The binder, a nanobody, covers a largely helical face of a bacterial response regulator, along with neighboring loops and a little strand. This surface mixes hydrophobic side chains with polar and charged ones.

Target sequence: MSKILIIEDERDIEELLRFFLEDSGYEVAVARDGLEGITAFQKDRYDLILLDIMLPKIDGFAVCELIRKESNIPVIMTGKKERMKSGCWPAI

Starting nanobody: EVQLQASGGGLVQAGGSLRLSCAASRSIFSSAVMGWYRQAPGKQRELVASILSTGTLLYPDSVKGRFAISRDNAENTVYLQMNSLKPEDTAVYYCNTILDIDEEFWGQGTQVTVSS

Predicted structure:
């Protein structure tokens, strides 16, 4: 079963993402800030990371940079539609 | 559960130094993320230093080059060395540890006051 890490501080958005992913058969873990997300990433293996840009403590760009020092796991940056597309997405 | 006790705060003149200590009630393993935060009156609590389980150090620009976080796993203690202190560094400082998702623990704060 593929495991997905959601790093998202807004509960309504997190609950929506979790619902769709679990309904699709994925195992989901949720971290609510950038440092909790890094902790989760370092303690377990994930097949995909959904990463919000606007996070407490450290933002999503900082989290992405830290993840890329150690891993090529696909990371999809989420956020407002006016935000830049991140190079953190391996996209394919 | 982990109990954290922050200490080492006090009154210091601008340009001075302080070293904060954060003692943990039990062993904090290398997999933990440790952090120092501060909150000034009327402001939100903000991160000022973090040490990741990998040993990577993180600082916001406001303190980079002036503050240094370190840990001593044998003593179950995390430190914050604060140099070149400025009046805007005046705040209550809190230490924190994150062991896993939903396993975040906070210490009680220690007051740092930097006089001009």
């Amino acid at each position: 079963m593929s495991k997905i890490l959601i790093i998202e501080d807004e509960r309504d958005i997190e609950e929506l993402l979790r619902f769709f992913l679990e309904d699709s058969g994925y195992e989901v873990a949720v971290a609510r800030d950038g440092l909790e997300g890094i902790t989760a990433f370092q303690k377990d293996r994930y097949d995909l990371i959904l990463l919000d840009i606007m996070l407490p403590k450290i933002d999503g760009f900082a989290v992405c940079e830290l993840i890329r020092k150690e891993s090529n796991i696909p990371v999809i940056m989420t956020g407002k539609k006016e935000r830049m597309k991140s190079g953190c997405w391996p996209a394919i | 559960e982990v109990q954290l006790q922050a200490s080492g705060g006090g009154l210091v003149q601008a340009g001075g130094s302080l070293r904060l200590s954060c003692a943990a009630s039990r062993s904090i393993f290398s997999s933990a993320v440790m952090g120092w935060y501060r909150q000034a009156p009327g402001k939100q609590r903000e991160l000022v230093a973090s040490i990741l389980s990998t040993g990577t150090l993180l600082y916001p620009d406001s303190v980079k080059g002036r503050f240094a976080i370190s840990r001593d796993n044998a003593e179950n203690t995390v430190y914050l060395q604060m140099n070149s202190l400025k009046p805007e560094d005046t705040a209550v400082y809190y230490c924190n540890t994150i062991l896993d998702i939903d396993e975040e623990f906070w210490g009680q704060g220690t007051q740092v006051t930097v006089s001009s």

All structures and outcomes here come from computer modelling, and none is measured. Residues are numbered sequentially along each chain, not by an antibody scheme. Every substitution is in the nanobody, and each candidate is compared with the parent, the best design up to that point.

## Candidate 1: position 54

Thr54, in CDR2, only grazes target Gln42 and Glu70. What does removing its methyl group with Thr54Ser do?

Result: The candidate ranks far lower, and the model cannot place it on the target with confidence. Such light contacts do not explain the loss, though the branched threonine may help shape the loop.

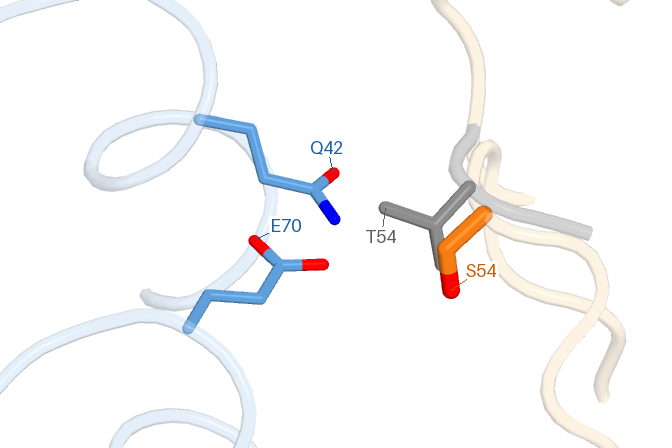
Thr54Ser near target Gln42 and Glu70, with the old side chain gray, the new one orange and target residues blue. Here and below, any dashes link polar atoms that lie close in one sampled model; some don't hold up in repeat predictions, and the text doesn't count them.

## Candidate 2: position 31

Ser31, in CDR1, lightly brushes target Thr39 and Lys43. How does the acidic Ser31Asp fare?

Result: The ranking is about the same, so Ser31 stays. The aspartate forms a salt bridge with Lys43, but the pairing may only repay the cost of displacing water from the charges.

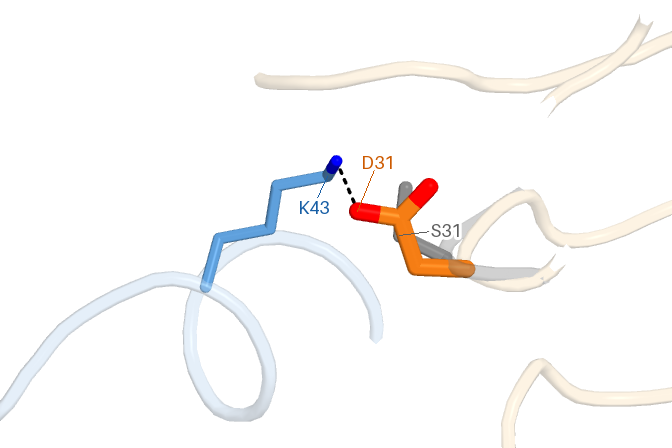
Ser31Asp beside target Lys43.

## Candidate 3: positions 53 and 102

Ser53, in CDR2, hydrogen-bonds to target Gln42. Asp102, in CDR3, makes a backbone hydrogen bond to target Glu36, with the two negative charges close together. What follows from Ser53Met + Asp102Gly?

Result: The pair is predicted to bind better and becomes the parent. Met53 packs against Gln42 and Lys43 of the target, while Gly102 keeps the backbone bond without the like charge. Nanobody Ser31 and Leu99 gain backbone hydrogen bonds to Lys43, and nanobody Asp100 loses its contact there. Added packing and reduced repulsion could both help, but their shares cannot be separated.

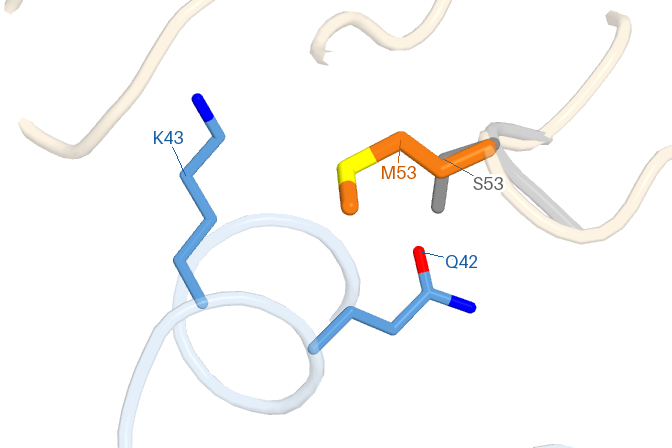
Ser53Met with target Gln42 and Lys43.

## Candidate 4: position 102

Gly102 bonds to target Glu36 through its backbone. What happens when Gly102Ser adds a small side chain?

Result: The calculation disfavors it, and Gly102 stays. The backbone bond survives, so the contacts offer no explanation. The loop may prefer a conformation that glycine adopts more easily.

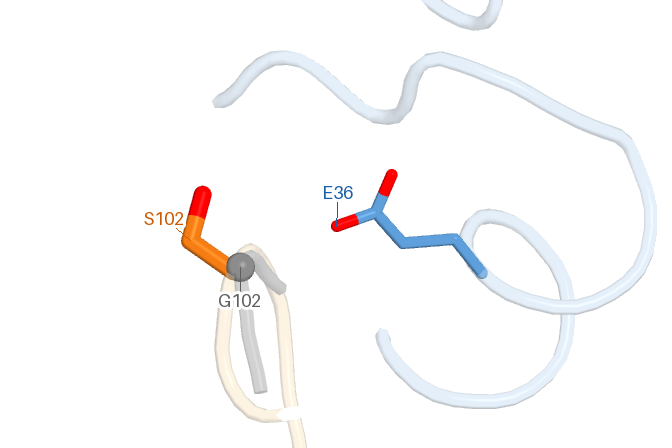
Gly102Ser beside target Glu36.

## Candidate 5: position 53

Met53 lies against target Gln42 and Lys43. How does the shorter, polar side chain of Met53Asn compare?

Result: It is predicted to bind worse, and Met53 stays. Asn53 hydrogen-bonds to Gln42, as serine did. Nanobody Ser31 loses its bond to Lys43 and Leu52 its contact with target Ile38, although Val33 and Asp100 gain contacts with target Leu35 and Lys43, respectively. Packing along the carbon chains of Gln42 and Lys43 seems worth more here than a hydrogen bond.

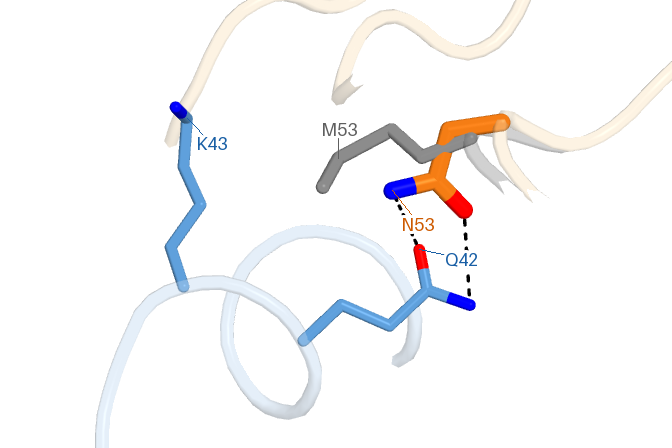
Met53Asn with target Gln42 and Lys43.

## Candidate 6: position 104

Glu104, in CDR3, forms a salt bridge with target Lys57 while sitting near the like charge of target Asp33. What is the effect of shortening it with Glu104Asp?

Result: The substitution is expected to reduce affinity sharply. Asp104 makes no lasting contact with the target, and a new contact between nanobody Ser50 and target Leu35 does not compensate. The shorter acid probably cannot reach the lysine.

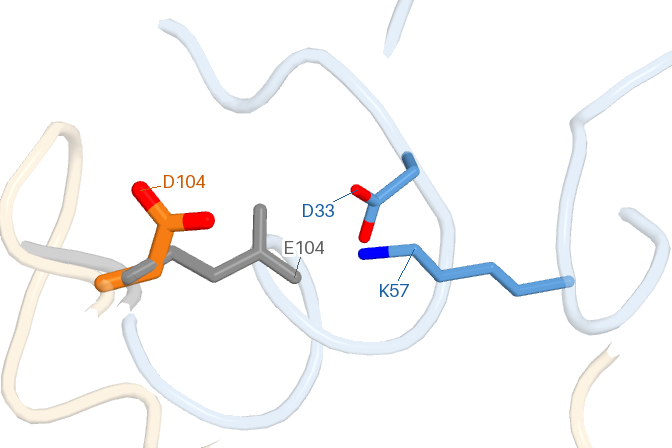
Glu104Asp near target Asp33 and Lys57.

## Candidate 7: position 104

The parent retains Glu104, paired with target Lys57 and close to target Asp33. What if Glu104Val removes the charge?

Result: This ranks far lower, with no reliable bound arrangement. Valine cannot repel Asp33, but neither can it pair with Lys57. Together with the aspartate variant, this suggests that the position needs both charge and length.

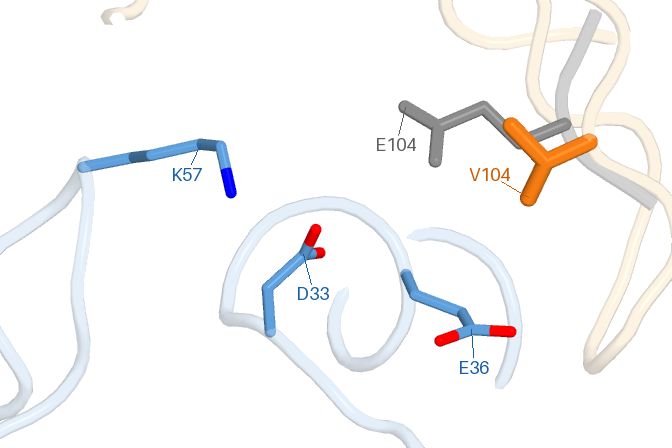
Glu104Val near target Asp33, Glu36 and Lys57.

## Candidate 8: position 31

In the parent, Ser31 makes a backbone hydrogen bond to target Lys43. What does the hydrophobic Ser31Ile do?

Result: It is predicted to be tolerated, with no real gain, so serine stays. Ile31 makes the same bond, which presumably depends little on the side chain.

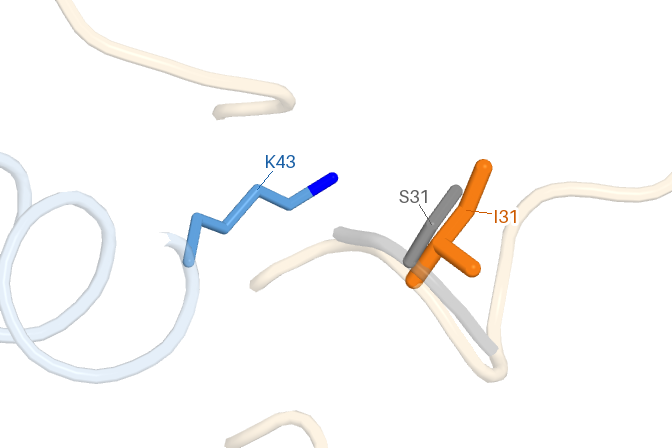
Ser31Ile beside target Lys43.

## Candidate 9: position 96

Asn96, in CDR3, has only marginal contact with target Lys57. How does Asn96Asp, similar in shape but charged, fare?

Result: It is expected to enhance affinity and is carried forward. Asp96 forms a salt bridge with Lys57, giving the lysine a second acidic partner alongside nanobody Glu104. Since the size hardly changes, charge is the likely cause.

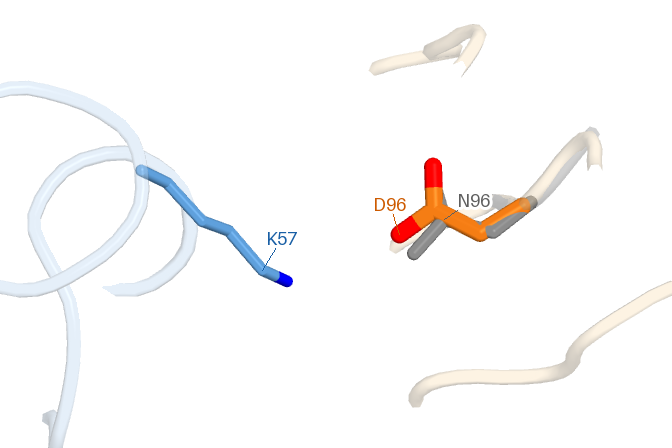
Asn96Asp beside target Lys57.

## Candidate 10: positions 50 and 103

Ser50, in CDR2, rests against target Leu35, while Glu103, in CDR3, has no persistent target contact. What comes of Ser50Ile + Glu103Gly?

Result: The pair is predicted to be highly damaging and is dropped. The model finds no dependable placement for it. Isoleucine might crowd Leu35, or glycine might loosen CDR3, but neither substitution is tested alone.

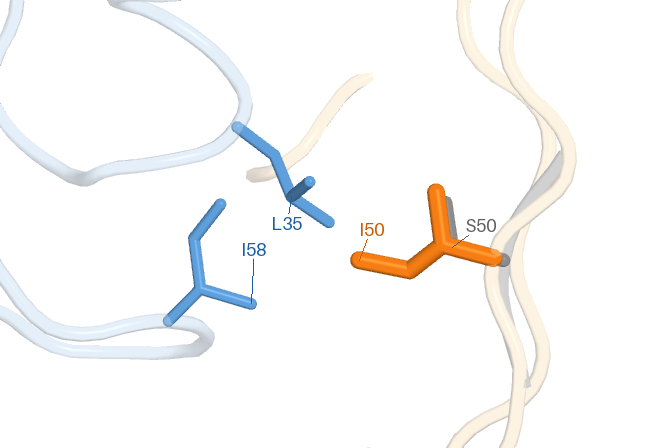
Ser50Ile overlaid on the parent's pose, with target Leu35 and Ile58.

## Candidate 11: position 33

Val33, in CDR1, packs against target Thr39. What happens when Val33Thr swaps one methyl group for a hydroxyl?

Result: The candidate ranks higher and becomes the parent. Thr33 hydrogen-bonds to Thr39 and packs against target Leu35, and nanobody Thr54 now rests on target Gln42. Threonine probably suits this spot because it serves both a polar and a hydrophobic neighbor without adding bulk.

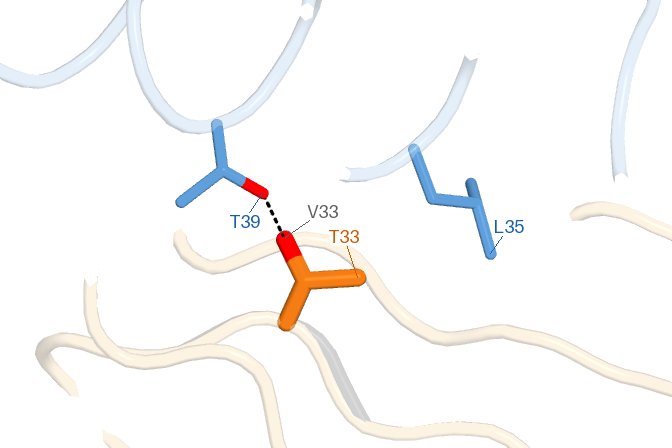
Val33Thr with target Leu35 and Thr39.

## Candidate 12: position 52

Leu52, in CDR2, sits against target Ile38 and Leu66. Does moving its branch point with Leu52Ile matter?

Result: Predicted binding is essentially unchanged, and Leu52 stays. Isoleucine touches the same two residues, though nanobody Thr54 loses its contact with target Gln42. This hydrophobic patch appears to accept either shape.

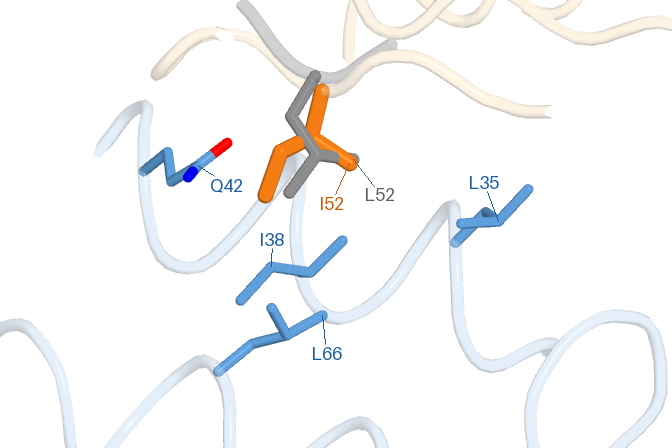
Leu52Ile among target Leu35, Ile38, Gln42 and Leu66.

## Candidate 13: position 31

Ser31 still meets target Lys43 through its backbone. What does a positive charge, Ser31Arg, do here?

Result: The calculation is indifferent, so serine stays. Arg31 preserves the backbone bond, and its flexible side chain can probably point away from the lysine's like charge.

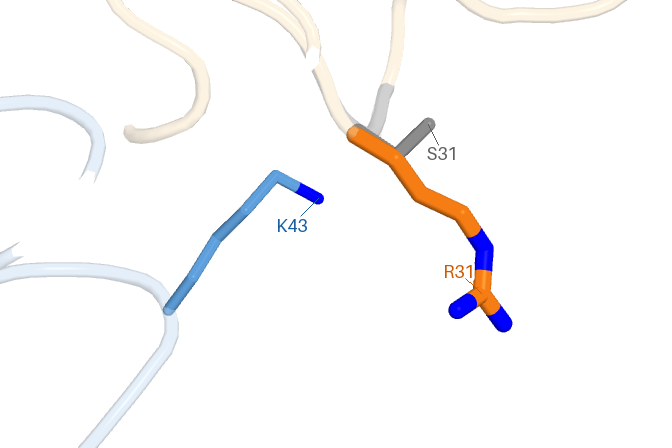
Ser31Arg beside target Lys43.

## Candidate 14: position 33

Thr33 touches target Leu35 and hydrogen-bonds to target Thr39. How does the long, basic side chain of Thr33Arg fare?

Result: It is predicted to bind far worse, and no trustworthy complex emerges. A space that accommodates valine and threonine is probably too tight for arginine, and its charge may sit poorly near target Lys57.

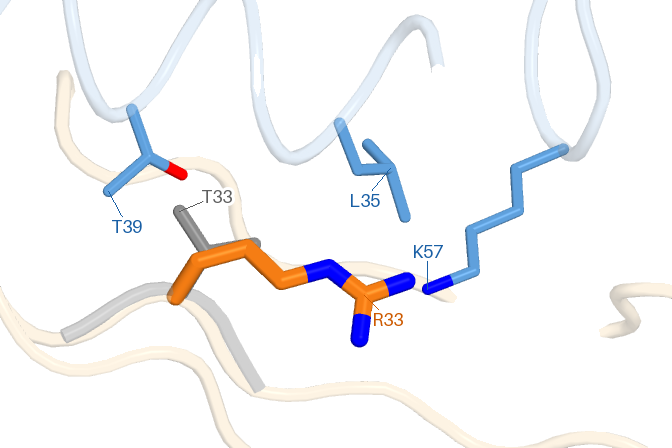
Thr33Arg overlaid on the parent's pose, with target Leu35, Thr39 and Lys57.

## Candidate 15: position 96

Asp96 forms a salt bridge with target Lys57. What is the effect of the large aromatic ring of Asp96Trp?

Result: The calculation strongly disfavors it, and Asp96 stays. Trp96 packs against target Leu35, but the salt bridge is gone. Nanobody Thr33 and Ser50 lose their contacts with Leu35, and Thr54 loses its contact with target Gln42. The ring appears to displace existing packing as well as giving up a useful charge.

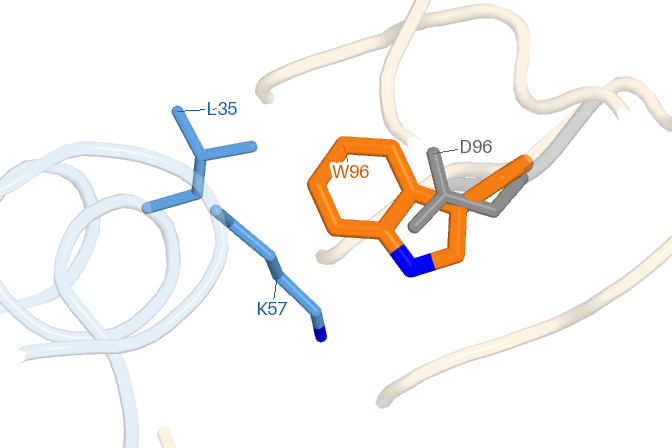
Asp96Trp with target Leu35 and Lys57.

## Candidate 16: position 31

Ser31 has its backbone hydrogen bond to target Lys43. What about a neutral amide, Ser31Asn?

Result: It ranks level with the parent, which is kept. Asn31 retains the bond. With acidic, hydrophobic, basic and amide side chains all scoring alike, the side chain here seems to contribute little.

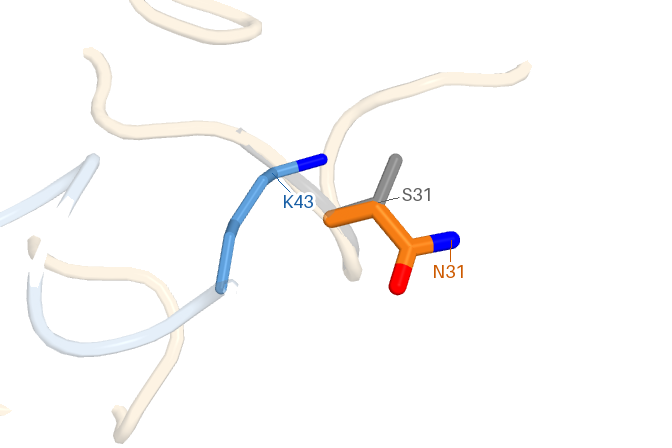
Ser31Asn beside target Lys43.

## Candidate 17: position 101

Ile101, in CDR3, nestles against target Ala29, Val30 and Ala40 in the parent. How does its isomer fare in Ile101Leu?

Result: The substitution is predicted to be severely damaging, and the model cannot settle on a bound pose. Size and hydrophobicity are nearly unchanged, so shape is the likely cause. Isoleucine's branch near the backbone may fit this recess, or steady the loop, in a way that leucine cannot.

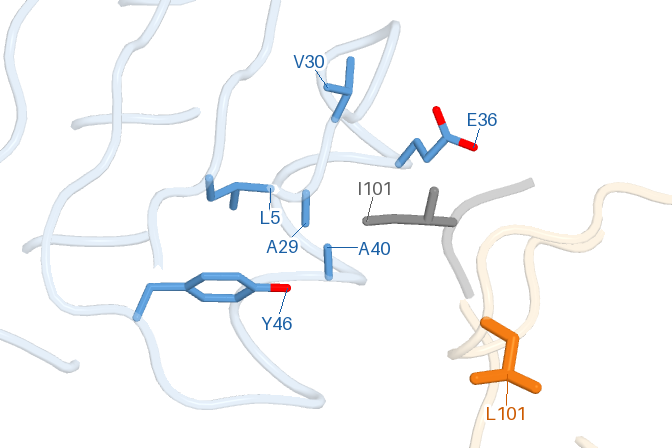
Ile101Leu overlaid on the parent's pose, with target Leu5, Ala29, Val30, Glu36, Ala40 and Tyr46.

## The best design

Candidate 11 is the best overall, carrying Val33Thr + Ser53Met + Asn96Asp + Asp102Gly. It ranks far higher than the starting nanobody, and its interface is predicted with confidence.

Final nanobody: EVQLQASGGGLVQAGGSLRLSCAASRSIFSSATMGWYRQAPGKQRELVASILMTGTLLYPDSVKGRFAISRDNAENTVYLQMNSLKPEDTAVYYCDTILDIGEEFWGQGTQVTVSS

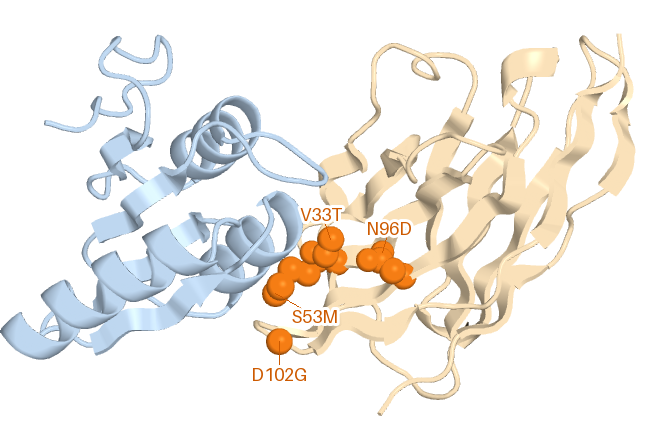
The whole final complex, with the target pale blue, the nanobody pale orange and side chains that differ from the start as orange spheres.

## What this target wants

The predictions favor two acids at target Lys57: a compact aspartate at nanobody position 96 and a longer glutamate at 104. Framework Tyr37 also packs against this lysine.

On the hydrophobic surfaces, they favor isoleucine at nanobody position 101, against target Ala29, Val30 and Ala40, and either leucine or isoleucine at 52, against target Ile38 and Leu66. Nanobody Leu47 and Ile98 cover target Leu35, and Leu58 meets target Ile58 and Leu66, though these three binder positions are never varied.

Along the central helix, the preferred nanobody residues are threonine at 33, between target Leu35 and Thr39, methionine at 53 and threonine at 54 by target Gln42, and glycine at 102 by target Glu36. Position 31 uses its backbone and accepts every side chain tried.

The calculations argue against bulk at nanobody positions 33 and 96, a shorter or uncharged residue at 104, asparagine at 53, serine at 102, and the pair Ser50Ile + Glu103Gly. They also warn against assuming that a conservative substitution is safe, since Thr54Ser, Glu104Asp and Ile101Leu each bring a large predicted loss.